Researcher: The target is a helix-turn-helix transcriptional regulator from Campylobacterales: MNLSLIVGCKNHMKNLTPDELYKIIGQNVAKYRKEKGLSQLDLSLAMGYKSVSVVSGAEIYYNGKHFNLEHLLKISQILNIEISEFLKP

The starting antibody Fv, numbered sequentially along each chain, is: VH: EVQLVQSGAEVKKPGESLKISCKGSGYTFTDYSIGWVRQMPGKGLEWMGMIDLEDSKTYYSEKFKVQVTISADKSISTAYLQWSSLKASDTAMYYCAREAEKSDHAYGYWGQGTLVTVSS VL: DIVMTQTPLSLSVTPGQPASISCRSSQSHVGPYFMPILHWYLQKPGQSPQLLIYEEKFRASGVPDRFSGSGSGTDFTLKISRVEAEDVGVYYCMQLVEMIFTFGQGTKVEIK

The two are predicted to dock like this:
Amino acid sequence: MNLSLIVGCKNHMKNLTPDELYKIIGQNVAKYRKEKGLSQLDLSLAMGYKSVSVVSGAEIYYNGKHFNLEHLLKISQILNIEISEFLKP
Amino acid sequence: EVQLVQSGAEVKKPGESLKISCKGSGYTFTDYSIGWVRQMPGKGLEWMGMIDLEDSKTYYSEKFKVQVTISADKSISTAYLQWSSLKASDTAMYYCAREAEKSDHAYGYWGQGTLVTVSS
Amino acid sequence: DIVMTQTPLSLSVTPGQPASISCRSSQSHVGPYFMPILHWYLQKPGQSPQLLIYEEKFRASGVPDRFSGSGSGTDFTLKISRVEAEDVGVYYCMQLVEMIFTFGQGTKVEIK
Repeated sequence: MNLSLIVGCKNHMKNLTPDELYKIIGQNVAKYRKEKGLSQLDLSLAMGYKSVSVVSGAEIYYNGKHFNLEHLLKISQILNIEISEFLKP
Repeated sequence: EVQLVQSGAEVKKPGESLKISCKGSGYTFTDYSIGWVRQMPGKGLEWMGMIDLEDSKTYYSEKFKVQVTISADKSISTAYLQWSSLKASDTAMYYCAREAEKSDHAYGYWGQGTLVTVSS
Repeated sequence: DIVMTQTPLSLSVTPGQPASISCRSSQSHVGPYFMPILHWYLQKPGQSPQLLIYEEKFRASGVPDRFSGSGSGTDFTLKISRVEAEDVGVYYCMQLVEMIFTFGQGTKVEIK
């Protein structure tokens, strides 16, 4: 029996496009960053960048800018937040 | 020192064209967006639009998108706001503004304003 | 189109007393894809606007700690713990949603 066919199991990401997922990720990073009291520049500097642009663009999906897995790992370590939290709607 | 210096006051008649300028200095001009803000006499602030100077992409408030054109000349670190045909209702103070270093999308630096008077 | 509603529109304050200004967005950003970003500006009489608070709660450089911002979602508040004469002017909130900025209508603060 294929367990993937069990009725009632839902993947809440099933209908998300990559664009929509990157917007969710950006929003979650911004949310947790603000909860930790960091400006966009504070987070960018902690990630090893010299300006706000990586964080600011990715948080709002500006012109397709988004956080990649390397970014999320660094952010997870800086904020002490599991990477999975950034994926939750 | 970051400075935004705008062109001088203008007195115009309805139907005339106009292009006002905002020159940035003290920073790398293409690293930050420039926004334009209108303030009609005795009224509040209205965001008109902006230009991202990295890729020259423009964004407009729905109210202003067919009323004005935002542009820039990167070689002289200058952004522009222009009308092809002014109306009396365009009488206002116009500010340019640059993004803050600590948070993109917040206007941390402002020009002195350009007063545009359009009267018949 | 988003409307940012500020309350009150005018505020007359005895020096040394607190003041509170509210800003509310008309747009329900209920989709999982949007979180509004909100800033506060002050325009003193005869001057250009200046950034006061960015990203809801962070003070801009040189802004005294008597200014604080709070809120999330659609409702935001600027507080002045003790109003001083230099605080007179018009306070504006500004929201960013999908690369479009919208100002509130402004709150005029005066000393009585």

Modeller: Every structure and outcome here is a prediction, not an experimental measurement.

Researcher: Heavy-chain D55 in CDR-H2 hydrogen-bonds to target N63, and light-chain L96 in CDR-L3 grazes target I60. Does a variant with D55N and L96A retain less affinity than the start?

Modeller: Yes, it is predicted to retain less, so the start remains the current lead. The variant has no reliable placement on the target, and the lost charge cannot be separated from the shortened side chain as a cause.

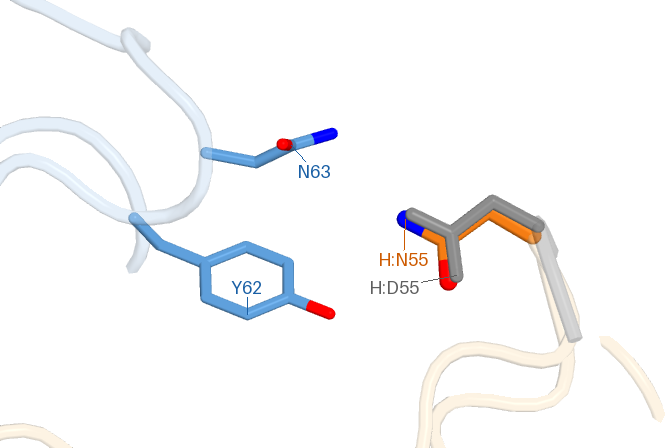
Heavy-chain D55N is shown near target Y62 and N63, with the old side chain gray, the new one orange and target residues blue. In every panel, a dashed line is a polar contact in that particular model; the text counts only contacts that most of the models share.

Researcher: Heavy-chain E101 in CDR-H3 brushes target L41 and V52, while light-chain M35 in CDR-L1 rests against target Q27. Are E101L and M35T likely to hurt the interaction?

Modeller: No, the predicted interaction stays about the same, and neither is kept. Leucine fits against target L41 and V52, while threonine only skims Q27 and E59. Nearby, CDR-H3 loses hydrogen bonds and forms other contacts, so gains and losses may cancel.

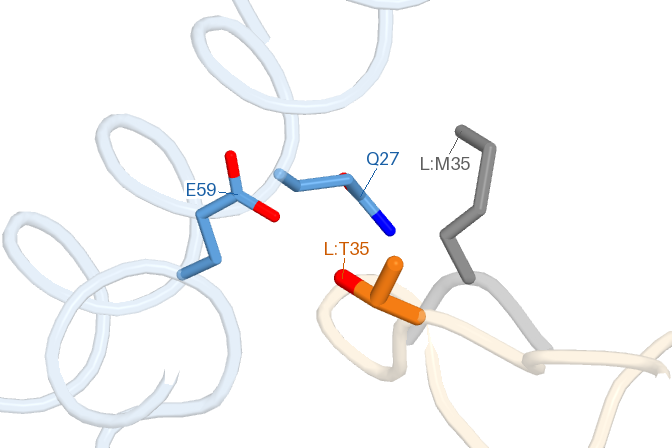
Light-chain M35T is shown with target Q27 and E59.

Researcher: In CDR-H3, heavy-chain K102 lies against target L41 and shares a backbone hydrogen bond with it, while heavy-chain H105 contacts target I60. If I introduce K102Q and H105Y, does binding go down?

Modeller: No, predicted binding goes up, making this the current lead. Glutamine preserves the backbone bond, and tyrosine meets both target S56 and I60. The larger ring may cover that helix better, though neither mutation is tested alone.

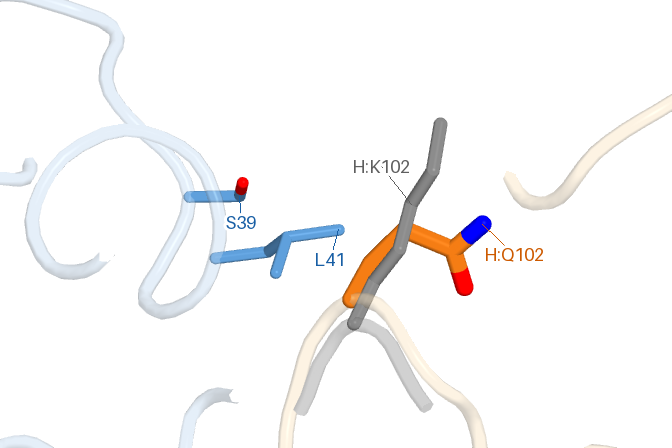
Heavy-chain K102Q is shown with target S39 and L41.

Researcher: In CDR-L2, light-chain E55 forms a salt bridge with target R33, contacts K34 and Q40, and sits near the target's like-charged E59. Light-chain E56 pairs with target K34. Does the E55Y and E56D variant retain less affinity?

Modeller: Yes, far less is predicted, so both are dropped. No dependable bound structure emerges. Tyrosine removes a negative charge and aspartate shortens the reach of another, which could disrupt both salt bridges.

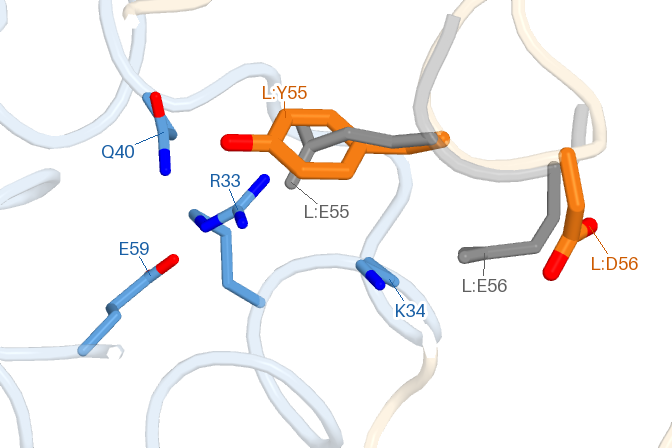
Light-chain E55Y and E56D are overlaid on the earlier design's pose beside target R33, K34, Q40 and E59.

Researcher: Light-chain F34 in CDR-L1 makes only glancing contact with target Q27. Is F34A likely to hurt?

Modeller: No, modelled binding is about level, and the current lead stands. Alanine hydrogen-bonds to target Q27 through its backbone, suggesting that the ring contributes little.

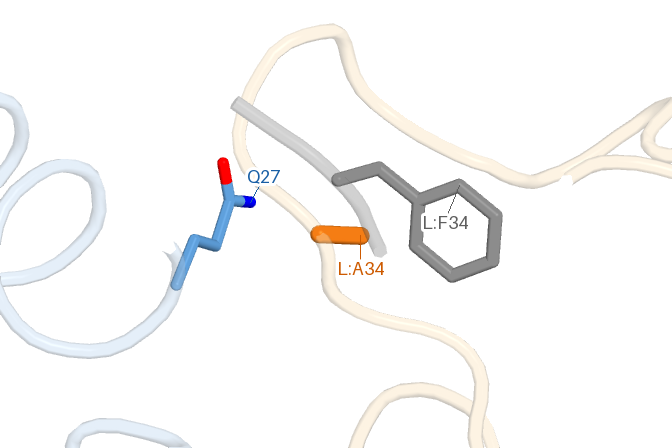
Light-chain F34A is shown with target Q27.

Researcher: Its neighbour, light-chain Y33, leans on target E20 and makes a backbone hydrogen bond to target Q27. If I introduce Y33H, does binding go down?

Modeller: No, it is expected to hold steady, and the mutation is not adopted. Histidine only brushes target K23 and Q27, so tyrosine's contacts may be dispensable.

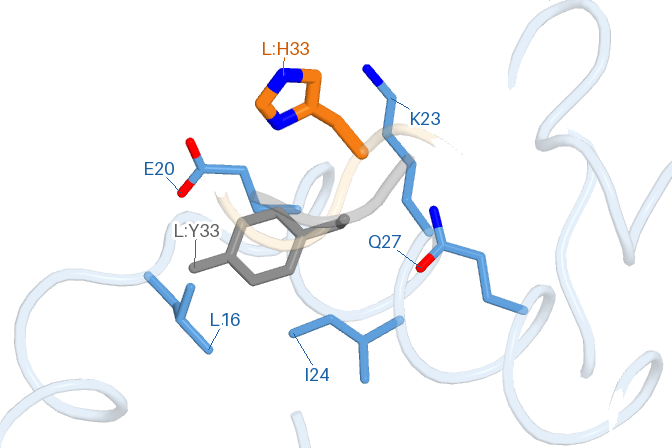
Light-chain Y33H is shown with target L16, E20, K23, I24 and Q27.

Researcher: Light-chain F58 in CDR-L2 nestles against target K34, G37 and L38. Does the F58Y variant retain less affinity than the current lead?

Modeller: Yes, its predicted affinity is far lower, so phenylalanine stays. The variant cannot be placed with confidence. The ring normally lies where a target helix gives way to a loop, and an added hydroxyl may lack room or a hydrogen-bond partner there.

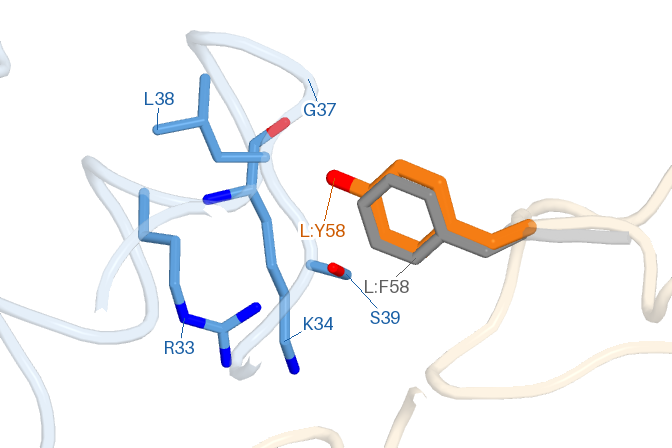
Light-chain F58Y is overlaid on the earlier design's pose beside target R33, K34, G37, L38 and S39.

Researcher: Light-chain framework residue Y54 grazes target S39, and light-chain E55 has its salt bridge to target R33. Are Y54S and E55Q likely to hurt?

Modeller: Yes, they are predicted to weaken binding and are left out. The bound arrangement is uncertain. Glutamine has glutamate's shape without its charge, so losing the bridge is a plausible cause, but removing the tyrosine ring may matter too.

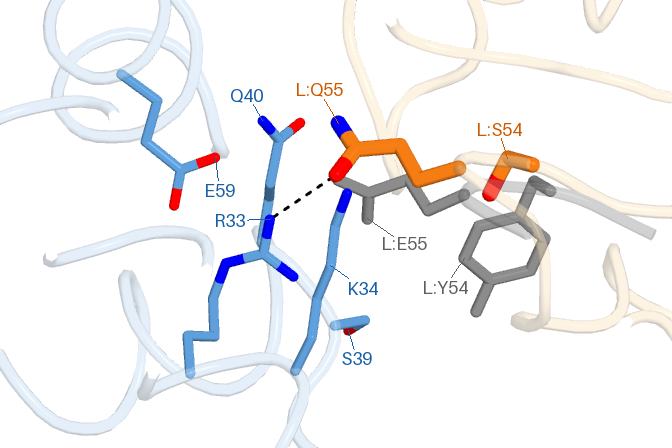
Light-chain E55Q and Y54S are shown with target R33, K34, S39, Q40 and E59.

Researcher: Heavy-chain Y105 covers target S56 and I60, and light-chain I37 in CDR-L1 just reaches that same I60. If I introduce Y105N and I37L, does binding go down?

Modeller: Yes, computed binding drops, and the current lead is unchanged. There is no trustworthy pose to inspect. Asparagine may be too small and polar to replace the ring, although the leucine could also contribute.

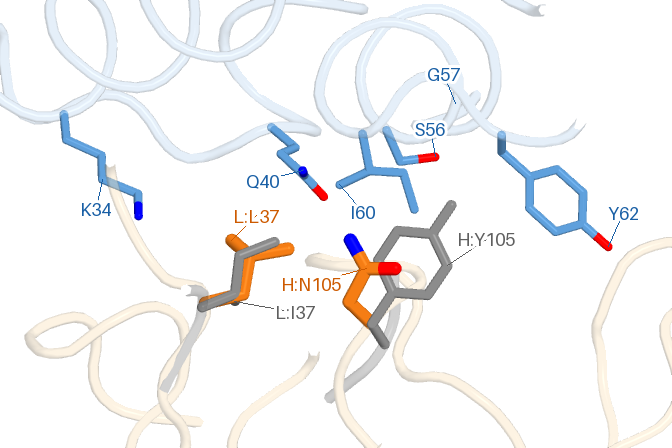
Heavy-chain Y105N and light-chain I37L are shown with target K34, Q40, S56, G57, I60 and Y62.

Researcher: Heavy-chain Q102 bonds to the backbone of target L41, while heavy-chain Y105 lies on target S56 and I60. Does the Q102H and Y105L variant retain less affinity?

Modeller: Yes, less is predicted, so neither carries forward. Its placement is unresolved. Leucine is hydrophobic but lacks tyrosine's flat face and hydroxyl, a possible explanation that cannot be separated from the histidine's effect.

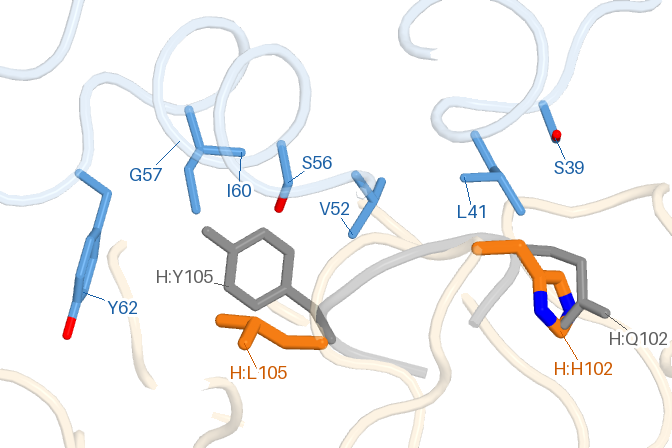
Heavy-chain Q102H and Y105L are shown with target S39, L41, V52, S56, G57, I60 and Y62.

Researcher: Light-chain E55 pairs with target R33 but also lies near the target's acidic E59. Is E55R likely to hurt the interaction?

Modeller: Yes, it is predicted to hurt greatly, and glutamate stays. No convincing complex results. Arginine would bring a bulky positive group beside target R33 and K34, probably outweighing any attraction to E59. All three replacements at this position remove the acid, and all three variants fare worse.

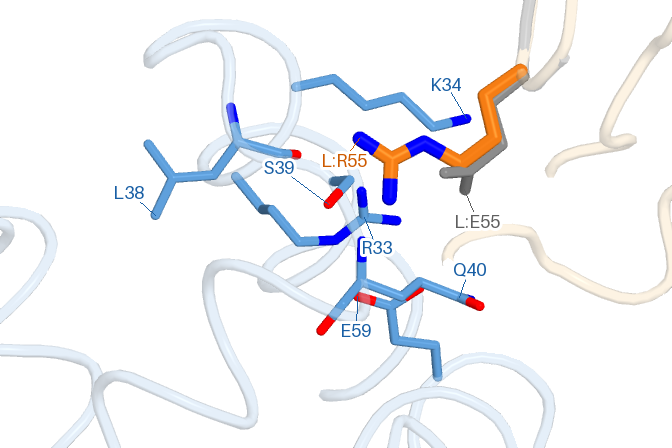
Light-chain E55R is overlaid on the earlier design's pose beside target R33, K34, L38, S39, Q40 and E59.

Researcher: Heavy-chain D104 in CDR-H3 contacts target V52 and S56, hydrogen-bonds to that serine, and makes a backbone hydrogen bond to target Q40. If I introduce D104G, does binding go down?

Modeller: No, it is predicted to rise, and this becomes the current lead. Glycine keeps only the backbone bond to target Q40, while light-chain E55 gains a salt bridge to target K34. Removing the aspartate may avoid the cost of partly burying a charge, or let the loop settle more comfortably.

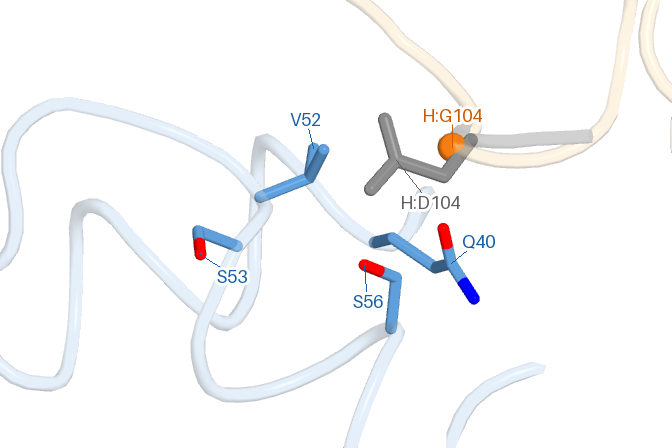
Heavy-chain D104G is shown with target Q40, V52, S53 and S56.

Researcher: Light-chain Y33 now lies along target E20, K23 and I24, with its backbone bonded to target Q27. Does the Y33H variant retain less affinity in this background?

Modeller: No, predicted affinity is again about the same, so tyrosine remains. Histidine contacts target P89 instead, and heavy-chain Y105 gains a hydrogen bond to target E59. This part of CDR-L1 seems to tolerate different arrangements.

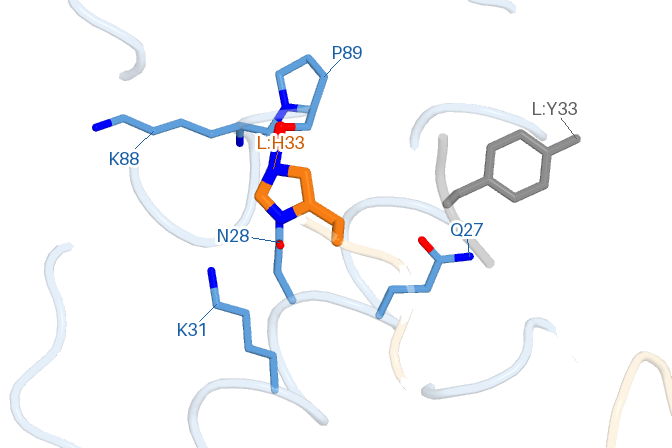
Light-chain Y33H is shown with target Q27, N28, K31, K88 and P89, with the old binder overlaid on the new pose.

Researcher: Light-chain F34 still only skims target Q27. Is F34A likely to hurt the current lead?

Modeller: No, here it is predicted to help, and the variant becomes the current lead. Alanine makes similarly faint contact with target Q27, so the contacts do not explain the gain. Its earlier neutral result suggests that the effect may depend on the background.

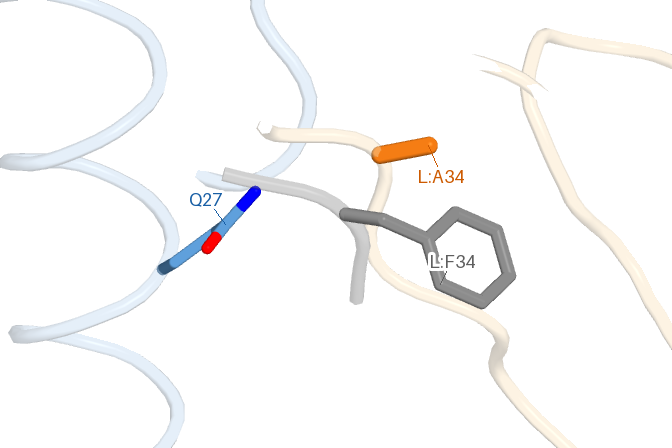
Light-chain F34A is shown beside target Q27.

Researcher: Heavy-chain D52 in CDR-H2 hydrogen-bonds to target Y62, while light-chain F101 in CDR-L3 has no consistent target contact. If I introduce D52L and F101Y, does binding go down?

Modeller: No, modelled binding goes up, and both join the current lead. Leucine rests against target Y62, while light-chain Y101 still makes no lasting contact. Heavy-chain D55 now touches and hydrogen-bonds to target Y62, and heavy-chain Y105 bonds to target Q40. Heavy-chain Y59 loses its bond to target N63, and light-chain Y33 loses contact with target L16. A hydrophobic neighbour may suit the target's Y62 ring, but neither mutation can take sole credit.

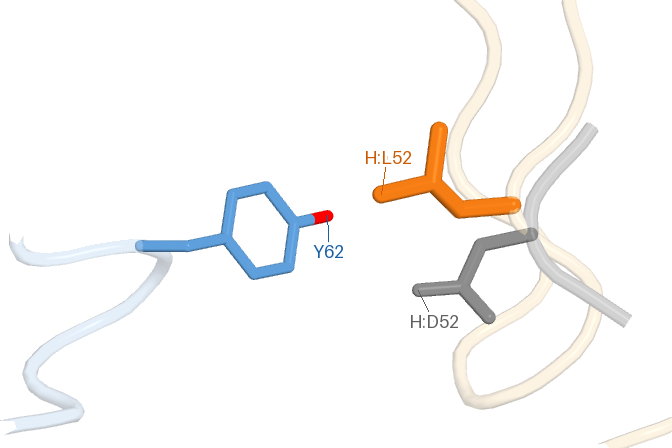
Heavy-chain D52L is shown with target Y62.

Researcher: Heavy-chain Y105 now contacts target Q40, S56 and I60, with hydrogen bonds to the target's Q40, E59 and S56 backbone. Does the Y105M variant retain less affinity?

Modeller: Yes, far less is predicted, so tyrosine is kept. Methionine holds only the contact with target I60. Light-chain M99 also reaches that residue, while heavy-chain Y59 loses a hydrogen bond to target Y62. The site probably rewards a ring that can also hydrogen-bond, consistent with the asparagine and leucine variants.

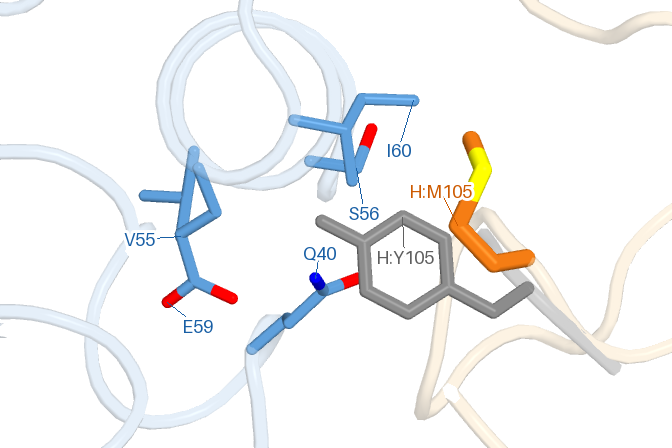
Heavy-chain Y105M is shown with target Q40, V55, S56, E59 and I60.

Researcher: Which design is best overall?

Modeller: The one with heavy-chain D52L, K102Q, D104G and H105Y, plus light-chain F34A and F101Y. It is predicted to bind far better than the start, with a confidently modelled interface. Its sequence is: VH: EVQLVQSGAEVKKPGESLKISCKGSGYTFTDYSIGWVRQMPGKGLEWMGMILLEDSKTYYSEKFKVQVTISADKSISTAYLQWSSLKASDTAMYYCAREAEQSGYAYGYWGQGTLVTVSS VL: DIVMTQTPLSLSVTPGQPASISCRSSQSHVGPYAMPILHWYLQKPGQSPQLLIYEEKFRASGVPDRFSGSGSGTDFTLKISRVEAEDVGVYYCMQLVEMIYTFGQGTKVEIK

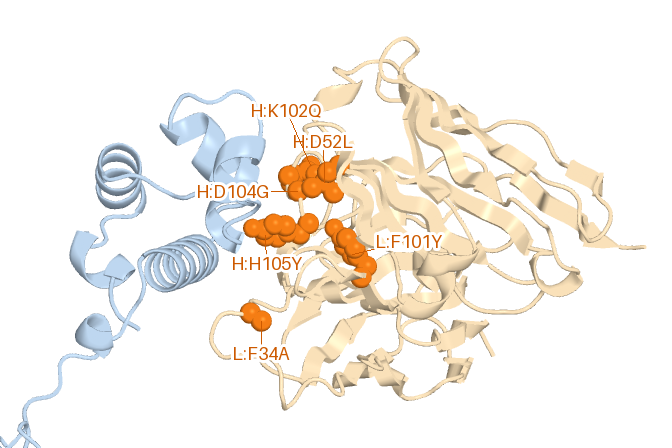
The whole final complex is shown with the target pale blue, the binder pale orange and side chains that differ from the start as orange spheres.

Researcher: What does this target want from a binder?

Modeller: The predictions most clearly favor three side chains. Heavy-chain 105 suits tyrosine, which covers target S56 and I60 while hydrogen-bonding to Q40 and E59. Light-chain 55 suits glutamate facing target R33, supported by light-chain E56 facing target K34. Light-chain 58 suits phenylalanine against target K34, G37 and L38.

They also favor glycine at heavy-chain 104, where CDR-H3 uses its backbone to engage target Q40 and L41, and alanine at light-chain 34 once that glycine is present. Leucine at heavy-chain 52 against target Y62 is supported only as part of a pair, while light-chain 33 accepts tyrosine or histidine.

The predictions argue against removing or reversing the charge at light-chain 55, adding a hydroxyl at light-chain 58, or giving up the aromatic ring at heavy-chain 105.